The starting design was a 116-residue nanobody (VHH) modelled against a mostly helical face of a DUF1987 domain-containing protein from Bacteroidota.

Target sequence: MEPLYIEGTDESPEIILDKSAGNFEFKGKSLPEDVKAFYNPVLEWLDGYIANPNPDTVVNFRMDYFNSASAKQIMDILTCFEKVYQKGNDVLIRWHFASDDEDMEDAGASYEGIVDLPIELIAY

Starting design: QLQLVESGGGLVQAGGSMRLSCAASGSIAENIVGWHRQAPGKQRELVAAIFYDLPMYDDSVKGRFTISRDNTKNTVYLQMNSLKVEDTAVYYCARDDDDDFDFAYWGQGTQVTVSS

Modelled complex:
């Protein structure tokens, strides 16, 4: 399955989804003008990944900011990884936040309370 | 048709507090609910939104406003503290579309007036 690479901008995150390298990353800011159009290729890629996932999946979220529409899309992304986890594979979400960013820490804690996934909150 | 009804607006002195309520006629538990405001001659702007237990705020209100919800009452609240004259606006409650990310359902609005 081909990797998905999306270059980040001031308003949209850098996204790396690479099954063979085992590299799954979301980084930067998310406030795209058309949230559905931006994230649809990501969700389509993840639907394919769920069908034949790696035995171990580690996902890094290094978000600086995201709006409410993006928060809903991040939930959908986490739900995809939850399906991988529910199939018996190992999945770990690493949620990175700046140590002075209480809002981003709280966001990670909120997702941890909603999805059945191991989420590790990592201050930097 | 989902109905949203705002209440709790009125006149308040600068530095005061006010709590707005948005009652929905149906479930909002899995939706984004946002409070928007429109001051005279200005565009409507999103002030705060909540998705599940994840609140999000515009920088102009962060630390002063708190959005919350009670799913047993299908109600979203906006607690506004340390109010400023520039917070004067009509405040609208809105919910997103189930299949889209745009706010599609809007209340009629409630006036908040902050006097100096």
């Amino acid at each position: 399955m081909e990797p998905l690479y999306i270059e980040g901008t001031d308003e949209s995150p850098e996204i790396i989804l690479d099954k063979s390298a085992g590299n799954f990353e979301f980084k930067g800011k998310s406030l795209p003008e058309d949230v559905k159009a931006f994230y649809n290729p990501v969700l389509e890629w993840l639907d394919g990944y769920i069908a034949n996932p790696n035995p171990d999946t580690v996902v890094n979220f290094r978000m600086d900011y995201f709006n409410s529409a993006s928060a809903k899309q991040i939930m959908d992304i986490l739900t995809c990884f939850e399906k991988v986890y529910q199939k018996g594979n190992d999945v770990l979400i690493r949620w990175h936040f700046a140590s002075d960013d209480e809002d981003m820490e709280d966001a990670g804690a909120s997702y941890e309370g909603i999805v059945d996934l191991p989420i590790e909150l990592i201050a930097y | 048709q989902l109905q949203l009804v705002e209440s709790g607006g009125g006149l308040v002195q600068a530095g005061g507090s006010m709590r707005l309520s948005c009652a929905a006629s149906g479930s909002i538990a899995e939706n984004i609910v946002g409070w928007h405001r429109q001051a005279p001659g200005k565009q409507r702007e999103l002030v705060a939104a909540i998705f599940y237990d994840l609140p999000m705020y515009d920088d102009s209100v962060k630390g002063r406003f708190t959005i919350s919800r009670d799913n047993t009452k299908n109600t979203v609240y906006l607690q506004m503290n340390s109010l400023k004259v520039e917070d004067t606006a009509v405040y609208y409650c809105a919910r997103d579309d189930d299949d889209d990310f745009d706010f599609a359902y809007w209340g009629q609005g409630t006036q908040v007036t902050v006097s100096s």

All structures and effects on binding described here were computed predictions, not measurements. Residues are numbered sequentially along each chain, not by an antibody scheme.

The binder's CDR2 supplied a hydrophobic patch. Phe51 lay against target Ala71, Lys72 and Met75, and Tyr52 against target Met75 and Ile114. Leu54 met target Ala107, Ser110 and Tyr111, while Met56 covered target Ser68 and Ala71.

All three binder loops converged on target Lys72. Ile32 of CDR1 rested on it and on target Ser68. In CDR3, Asp96 formed a salt bridge with it, Asp97 made a backbone hydrogen bond to it, and Phe101 packed against it and target Lys36 and Gln73. Framework Lys62 paired with target Asp103.

Each step was compared with the baseline, the best design up to that point.

## Step 1: D53Y

D53Y appeared to impair predicted binding severely. Binder Asp53 had only grazed target Ser110, yet the variant could not be placed confidently. A bulky ring may not have fitted at this edge of CDR2.

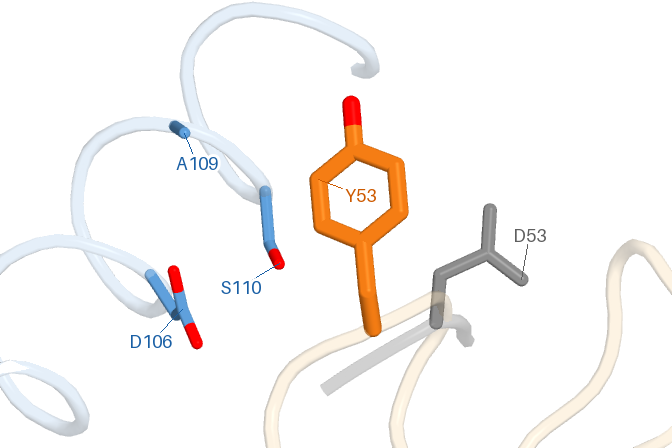
D53Y near target Asp106, Ala109 and Ser110, with the old side chain gray, the new one orange and target residues blue. These views use one predicted model apiece and draw its polar contacts as dashes; the text goes by what most predictions agree on, which may be fewer bonds.

## Step 2: D98L

D98L was expected to weaken the complex. Binder Asp98 in CDR3 had brushed target Lys72, and leucine left the pose uncertain. Removing a negative charge near that lysine may have cost some attraction.

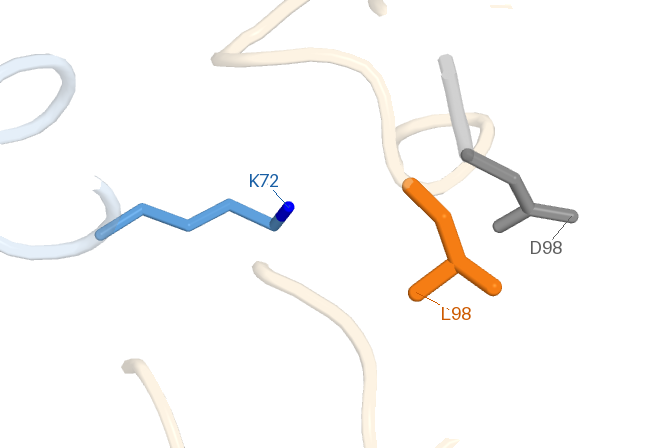
D98L beside target Lys72.

## Step 3: F103S

The computed verdict on F103S was inconsequential, and it was not kept. Binder Phe103 had scarcely reached target Ser68, and serine made no consistent contact, suggesting that this CDR3 ring contributed little.

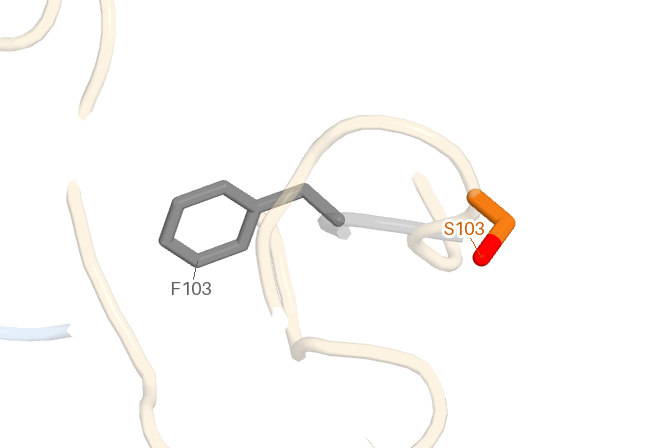
F103S, with the old binder laid onto the new pose and no target residue close enough to draw.

## Step 4: D98E

D98E appeared to have little effect on predicted binding, and the baseline stood. Glutamate skimmed target Lys72 just as aspartate had. Set beside the leucine result, this suggested that charge or polarity mattered more here than length.

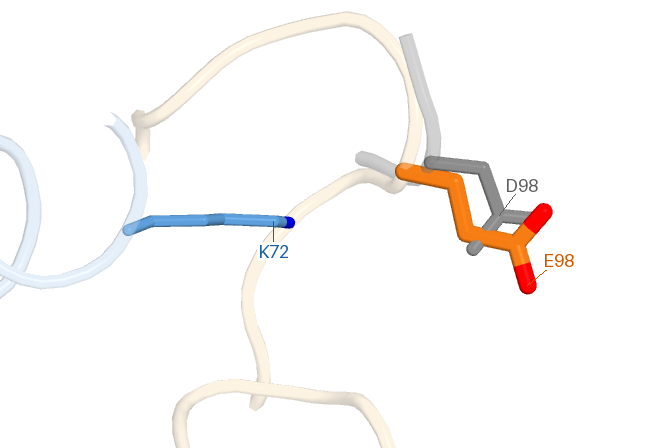
D98E beside target Lys72.

## Step 5: F51A

F51A was expected to weaken the complex greatly. The binder's ring had spanned target Ala71, Lys72 and Met75, and no reliable pose emerged without it. Alanine's methyl group was probably too small to cover that surface.

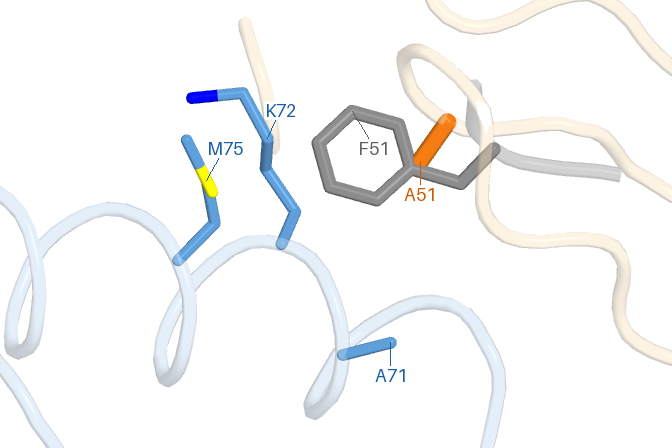
F51A against target Ala71, Lys72 and Met75.

## Step 6: L54W

The prediction for L54W was strongly detrimental. Binder Leu54 had nestled among target Ala107, Ser110 and Tyr111, whereas the variant had no convincing placement. Tryptophan is also hydrophobic, but was probably too large for the space.

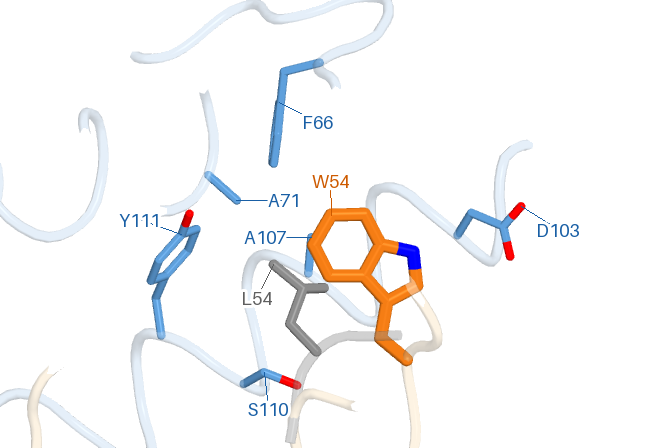
L54W among target Phe66, Ala107, Ser110 and Tyr111.

## Step 7: F51D and F103T

Together, F51D and F103T appeared to impair modelled binding severely. The pose became uncertain. Since binder position 103, at the fringe near target Ser68, had tolerated serine, the likelier cause was a short, charged aspartate replacing the ring against target Ala71, Lys72 and Met75.

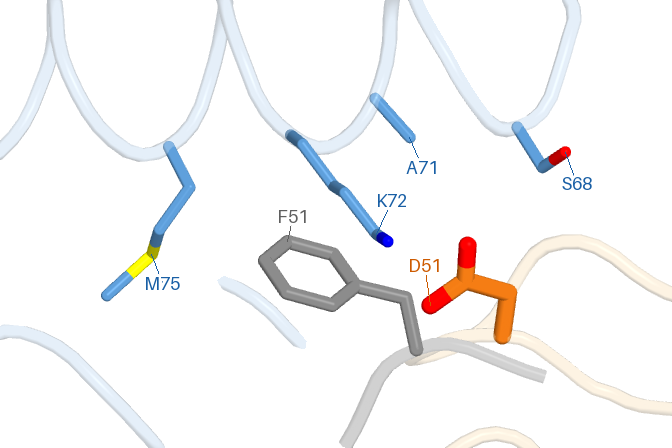
F51D near target Ser68, Ala71, Lys72 and Met75.

## Step 8: Y52V and D100Y

Y52V with D100Y was expected to leave the complex far weaker. Valine shortened the side chain that had reached target Met75 and Ile114, while tyrosine replaced an acid at the margin of target Lys72. The variant had no dependable pose, and either mutation could have been responsible.

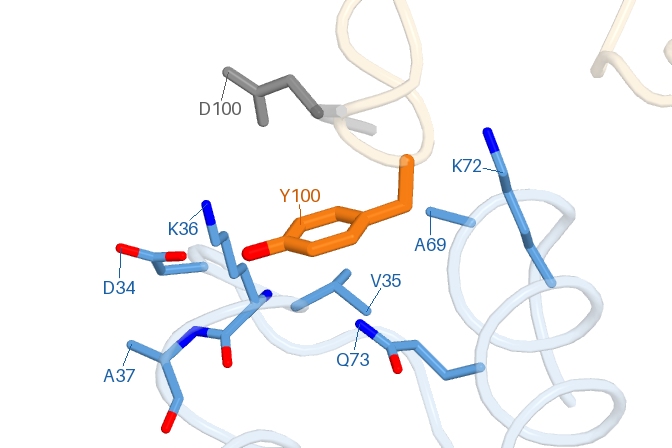
D100Y near target Val35, Lys36, Lys72 and Gln73, with the variant laid onto the earlier design's pose.

## Step 9: L54K and D98Q

The computed verdict on L54K with D98Q was strongly detrimental. Lysine brought a charge to the packing site at target Ala107, Ser110 and Tyr111, and glutamine removed one near target Lys72. The binder could not be placed reliably, and the two effects could not be separated.

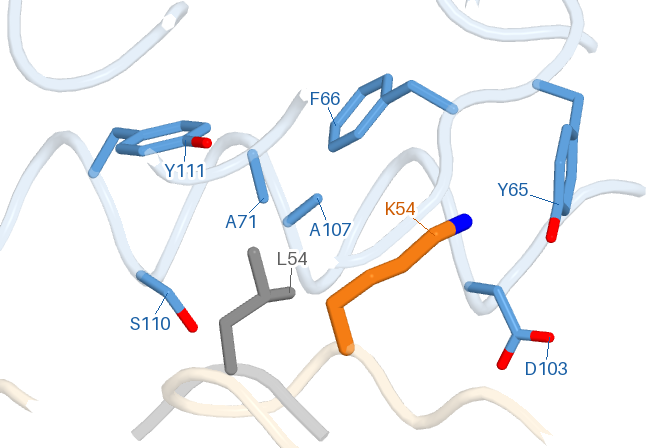
L54K among target Phe66, Asp103, Ala107, Ser110 and Tyr111.

## Step 10: M56L and D99Y

M56L with D99Y appeared to impair predicted binding greatly. Binder Met56 had lain over target Ser68 and Ala71, and binder Asp99 had just reached target Lys36. Leucine's branching or the lost charge might have been responsible, but the new pose was too uncertain to tell.

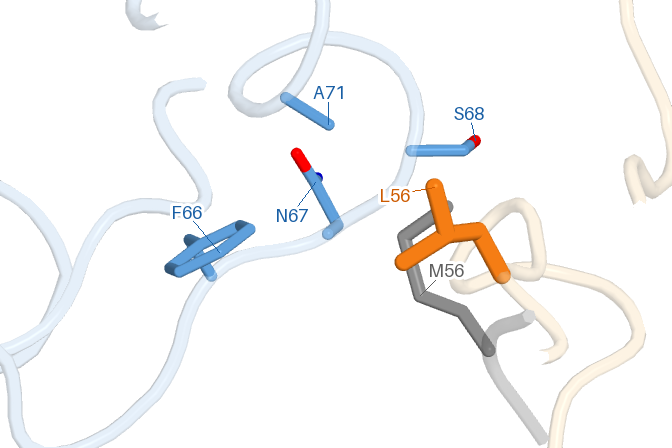
M56L near target Phe66, Asn67, Ser68 and Ala71.

## Step 11: D53T and F101Y

D53T with F101Y was expected to strengthen the complex, and both mutations entered the baseline. Binder Tyr101 kept the ring's packing on target Lys36, Lys72 and Gln73 and added a hydrogen bond to target Asp76, a natural partner for a hydroxyl. Binder Thr53 lightly touched target Ile114 as well as Ser110, and binder Asp99 gained a backbone hydrogen bond to target Lys36. The new bonds offered a plausible explanation, although neither mutation was tested alone.

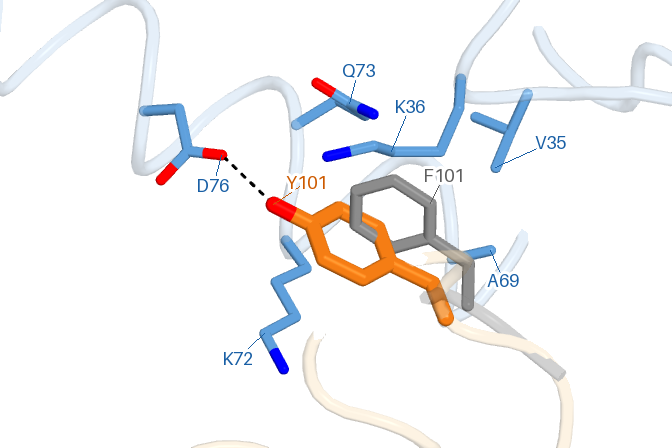
F101Y among target Lys36, Lys72, Gln73 and Asp76.

## Step 12: Y52R and Y101L

The prediction for Y52R with Y101L was strongly detrimental. Binder Arg52 only grazed target Met75 and Ile114, where tyrosine had packed. Binder Leu101 still lay against target Lys36, Lys72 and Gln73, along with Val35 and Ala69, but could not hydrogen-bond to target Asp76. The backbone bond between binder Asp99 and target Lys36 also disappeared. Losses in either loop could have contributed.

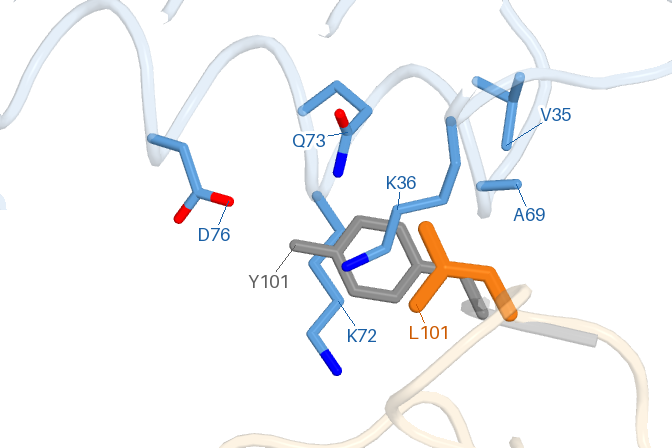
Y101L among target Val35, Lys36, Ala69, Lys72, Gln73 and Asp76.

## Step 13: F51E

F51E appeared to impair modelled binding severely. With the ring gone from target Ala71, Lys72 and Met75, no credible pose remained. Despite the nearby lysine, this site seemed to need broad nonpolar cover, consistent with the alanine and aspartate variants.

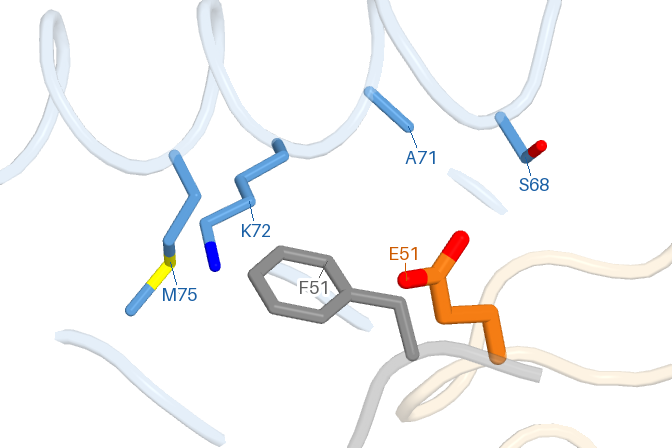
F51E near target Ser68, Ala71, Lys72 and Met75.

## Step 14: D96G and D99F

D96G with D99F was expected to weaken the complex greatly. Glycine removed the acid that bridged to target Lys72, and phenylalanine replaced the residue with a backbone bond to target Lys36. The pose was unresolved, perhaps because CDR3 lost two negative charges near these lysines or changed shape.

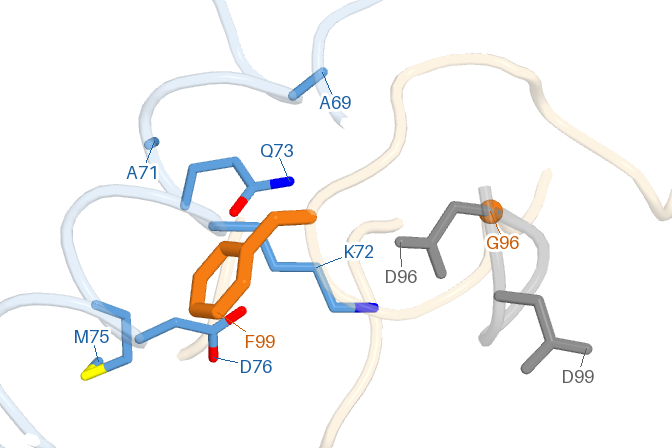
D96G and D99F near target Lys72, Gln73 and Asp76, with the variant laid onto the earlier design's pose.

## Step 15: L54E

The computed verdict on L54E was strongly detrimental. Leucine's packing on target Ala107, Ser110 and Tyr111 gave way to an uncertain pose. Burying a carboxylate is costly, and together with the tryptophan and lysine variants, this suggested a preference for a medium-sized nonpolar side chain.

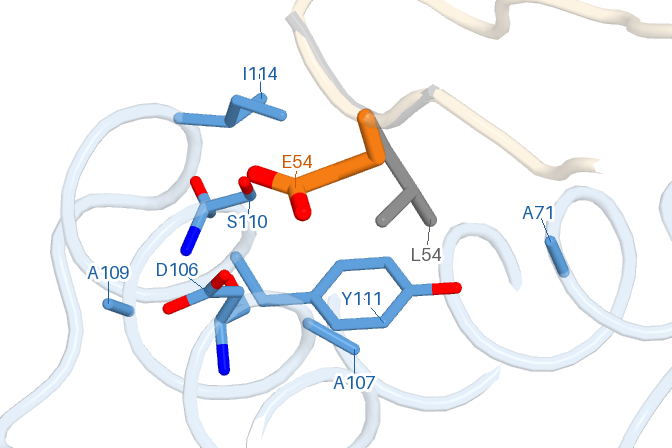
L54E near target Ala107, Ser110, Tyr111 and Ile114, with the variant laid onto the earlier design's pose.

## Step 16: M56F

M56F appeared to improve predicted binding greatly and joined the baseline. Phenylalanine kept methionine's contacts with target Ser68 and Ala71 and extended onto the target loop residues Phe66 and Asn67. Binder Tyr101 also gained packing on target Ala69. A flat, rigid ring probably covered this junction of loop and helix more fully than a flexible chain.

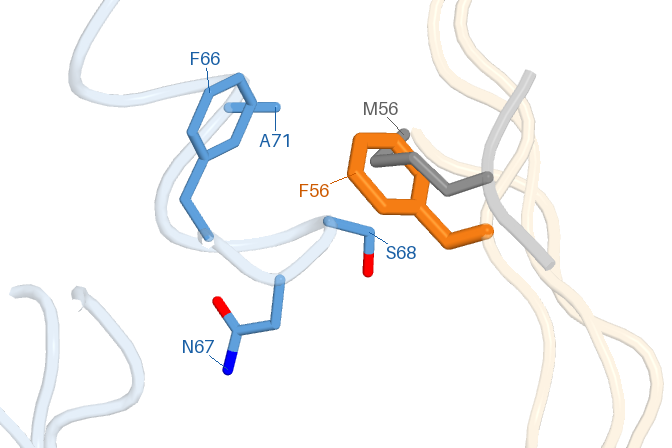
M56F against target Phe66, Asn67, Ser68 and Ala71.

## Step 17: L54I and Y101W

L54I with Y101W was expected to weaken the complex. In the baseline, binder Leu54 touched target Phe66, Ala107, Ser110 and Tyr111, but isoleucine kept only the latter two. Binder Trp101 retained contact with target Val35 and Ala69, losing tyrosine's packing on target Lys36, Lys72 and Gln73 and its hydrogen bonds to target Gln73 and Asp76. Similar chemistry apparently did not ensure a similar fit, though each mutation's share of the loss was unknown.

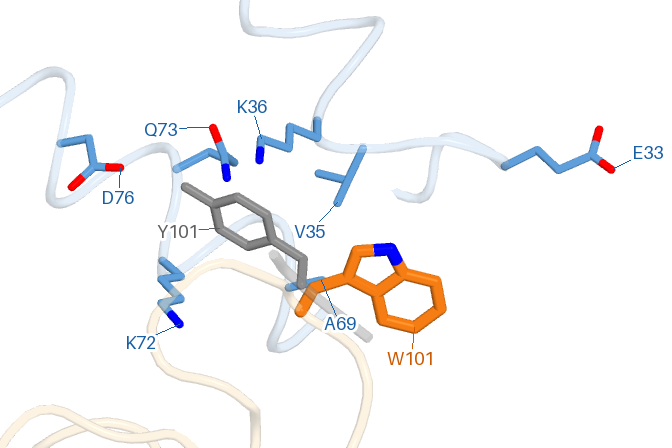
Y101W among target Val35, Lys36, Ala69, Lys72, Gln73 and Asp76.

## Step 18: D100T

The prediction for D100T was beneficial, and the mutation was carried forward. Binder Asp100 had brushed target Lys36 and Lys72, while threonine brushed target Val35 and Lys36. These marginal contacts did not explain the gain.

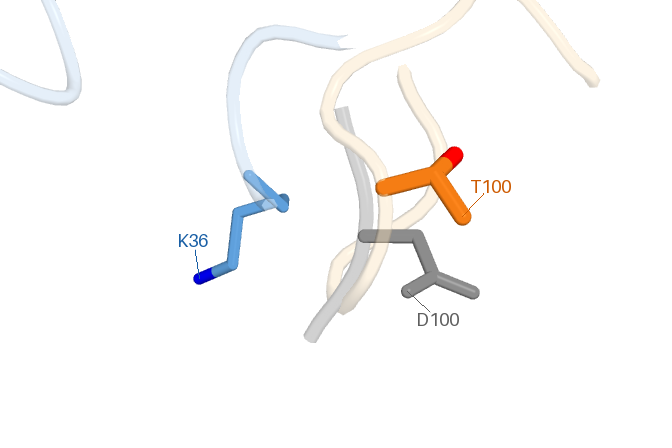
D100T beside target Lys36.

## Step 19: F56L and D96E

F56L with D96E appeared to impair predicted binding severely. Binder Leu56 kept only target Ser68, giving up Phe66, Asn67 and Ala71. Binder Glu96 preserved the salt bridge to target Lys72 and also packed against it. Elsewhere, binder Tyr52 lost its packing on target Met75, and binder Thr53 lost a hydrogen bond to target Ser110 present in the baseline. This pattern suggested a loosened CDR2, although neither mutation was isolated.

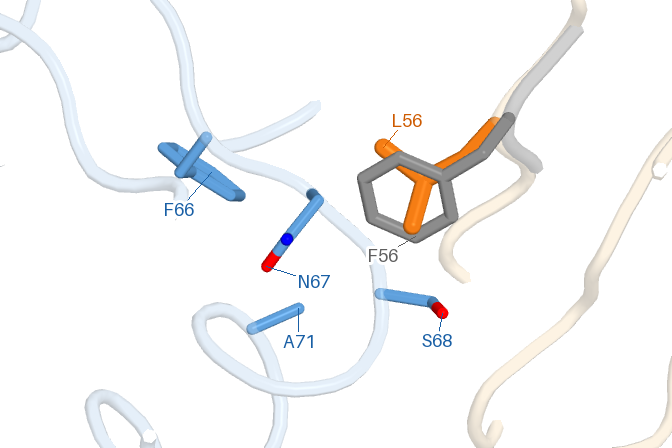
F56L near target Phe66, Asn67, Ser68 and Ala71.

## The resulting design

The best design in the series came from step 18 and carried D53T, M56F, D100T and F101Y. It ranked far above the start in predicted binding, and its interface was modelled with confidence.

Final design: QLQLVESGGGLVQAGGSMRLSCAASGSIAENIVGWHRQAPGKQRELVAAIFYTLPFYDDSVKGRFTISRDNTKNTVYLQMNSLKVEDTAVYYCARDDDDTYDFAYWGQGTQVTVSS

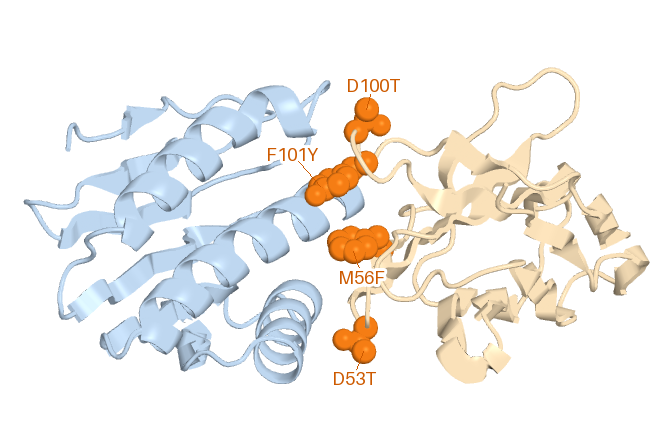
The whole final complex, with the target pale blue, the binder pale orange and side chains that differ from the start as orange spheres.

## What the target wanted from a binder

The predictions favored a closely fitted hydrophobic CDR2. This meant binder Phe51 over target Ala71, Lys72 and Met75, binder Tyr52 on target Met75 and Ile114, and binder Leu54 against target Ala107, Ser110 and Tyr111. At binder position 56, they preferred an aromatic ring that reached the target loop at Phe66 and Asn67. A small polar residue suited binder position 53, where threonine ended up hydrogen-bonded to target Ser110.

In CDR3, the favored designs held an acid at position 96 to pair with target Lys72, and a tyrosine at 101 to combine packing with a hydrogen bond to target Asp76. CDR1 helped surround the same lysine through Ile32 and a backbone bond from Glu30. At the binder's margins, either acid served at 98, threonine was preferred to aspartate at 100, and 103 tolerated serine.

The predictions argued against small or acidic residues at binder position 51, a bulky ring at 53, bulk or charge at 54, and leucine at 98. On the weaker evidence of paired mutations, they also disfavored leucine at 56 and the loss of the binder's Tyr52, Tyr101 or acids at 96 and 99.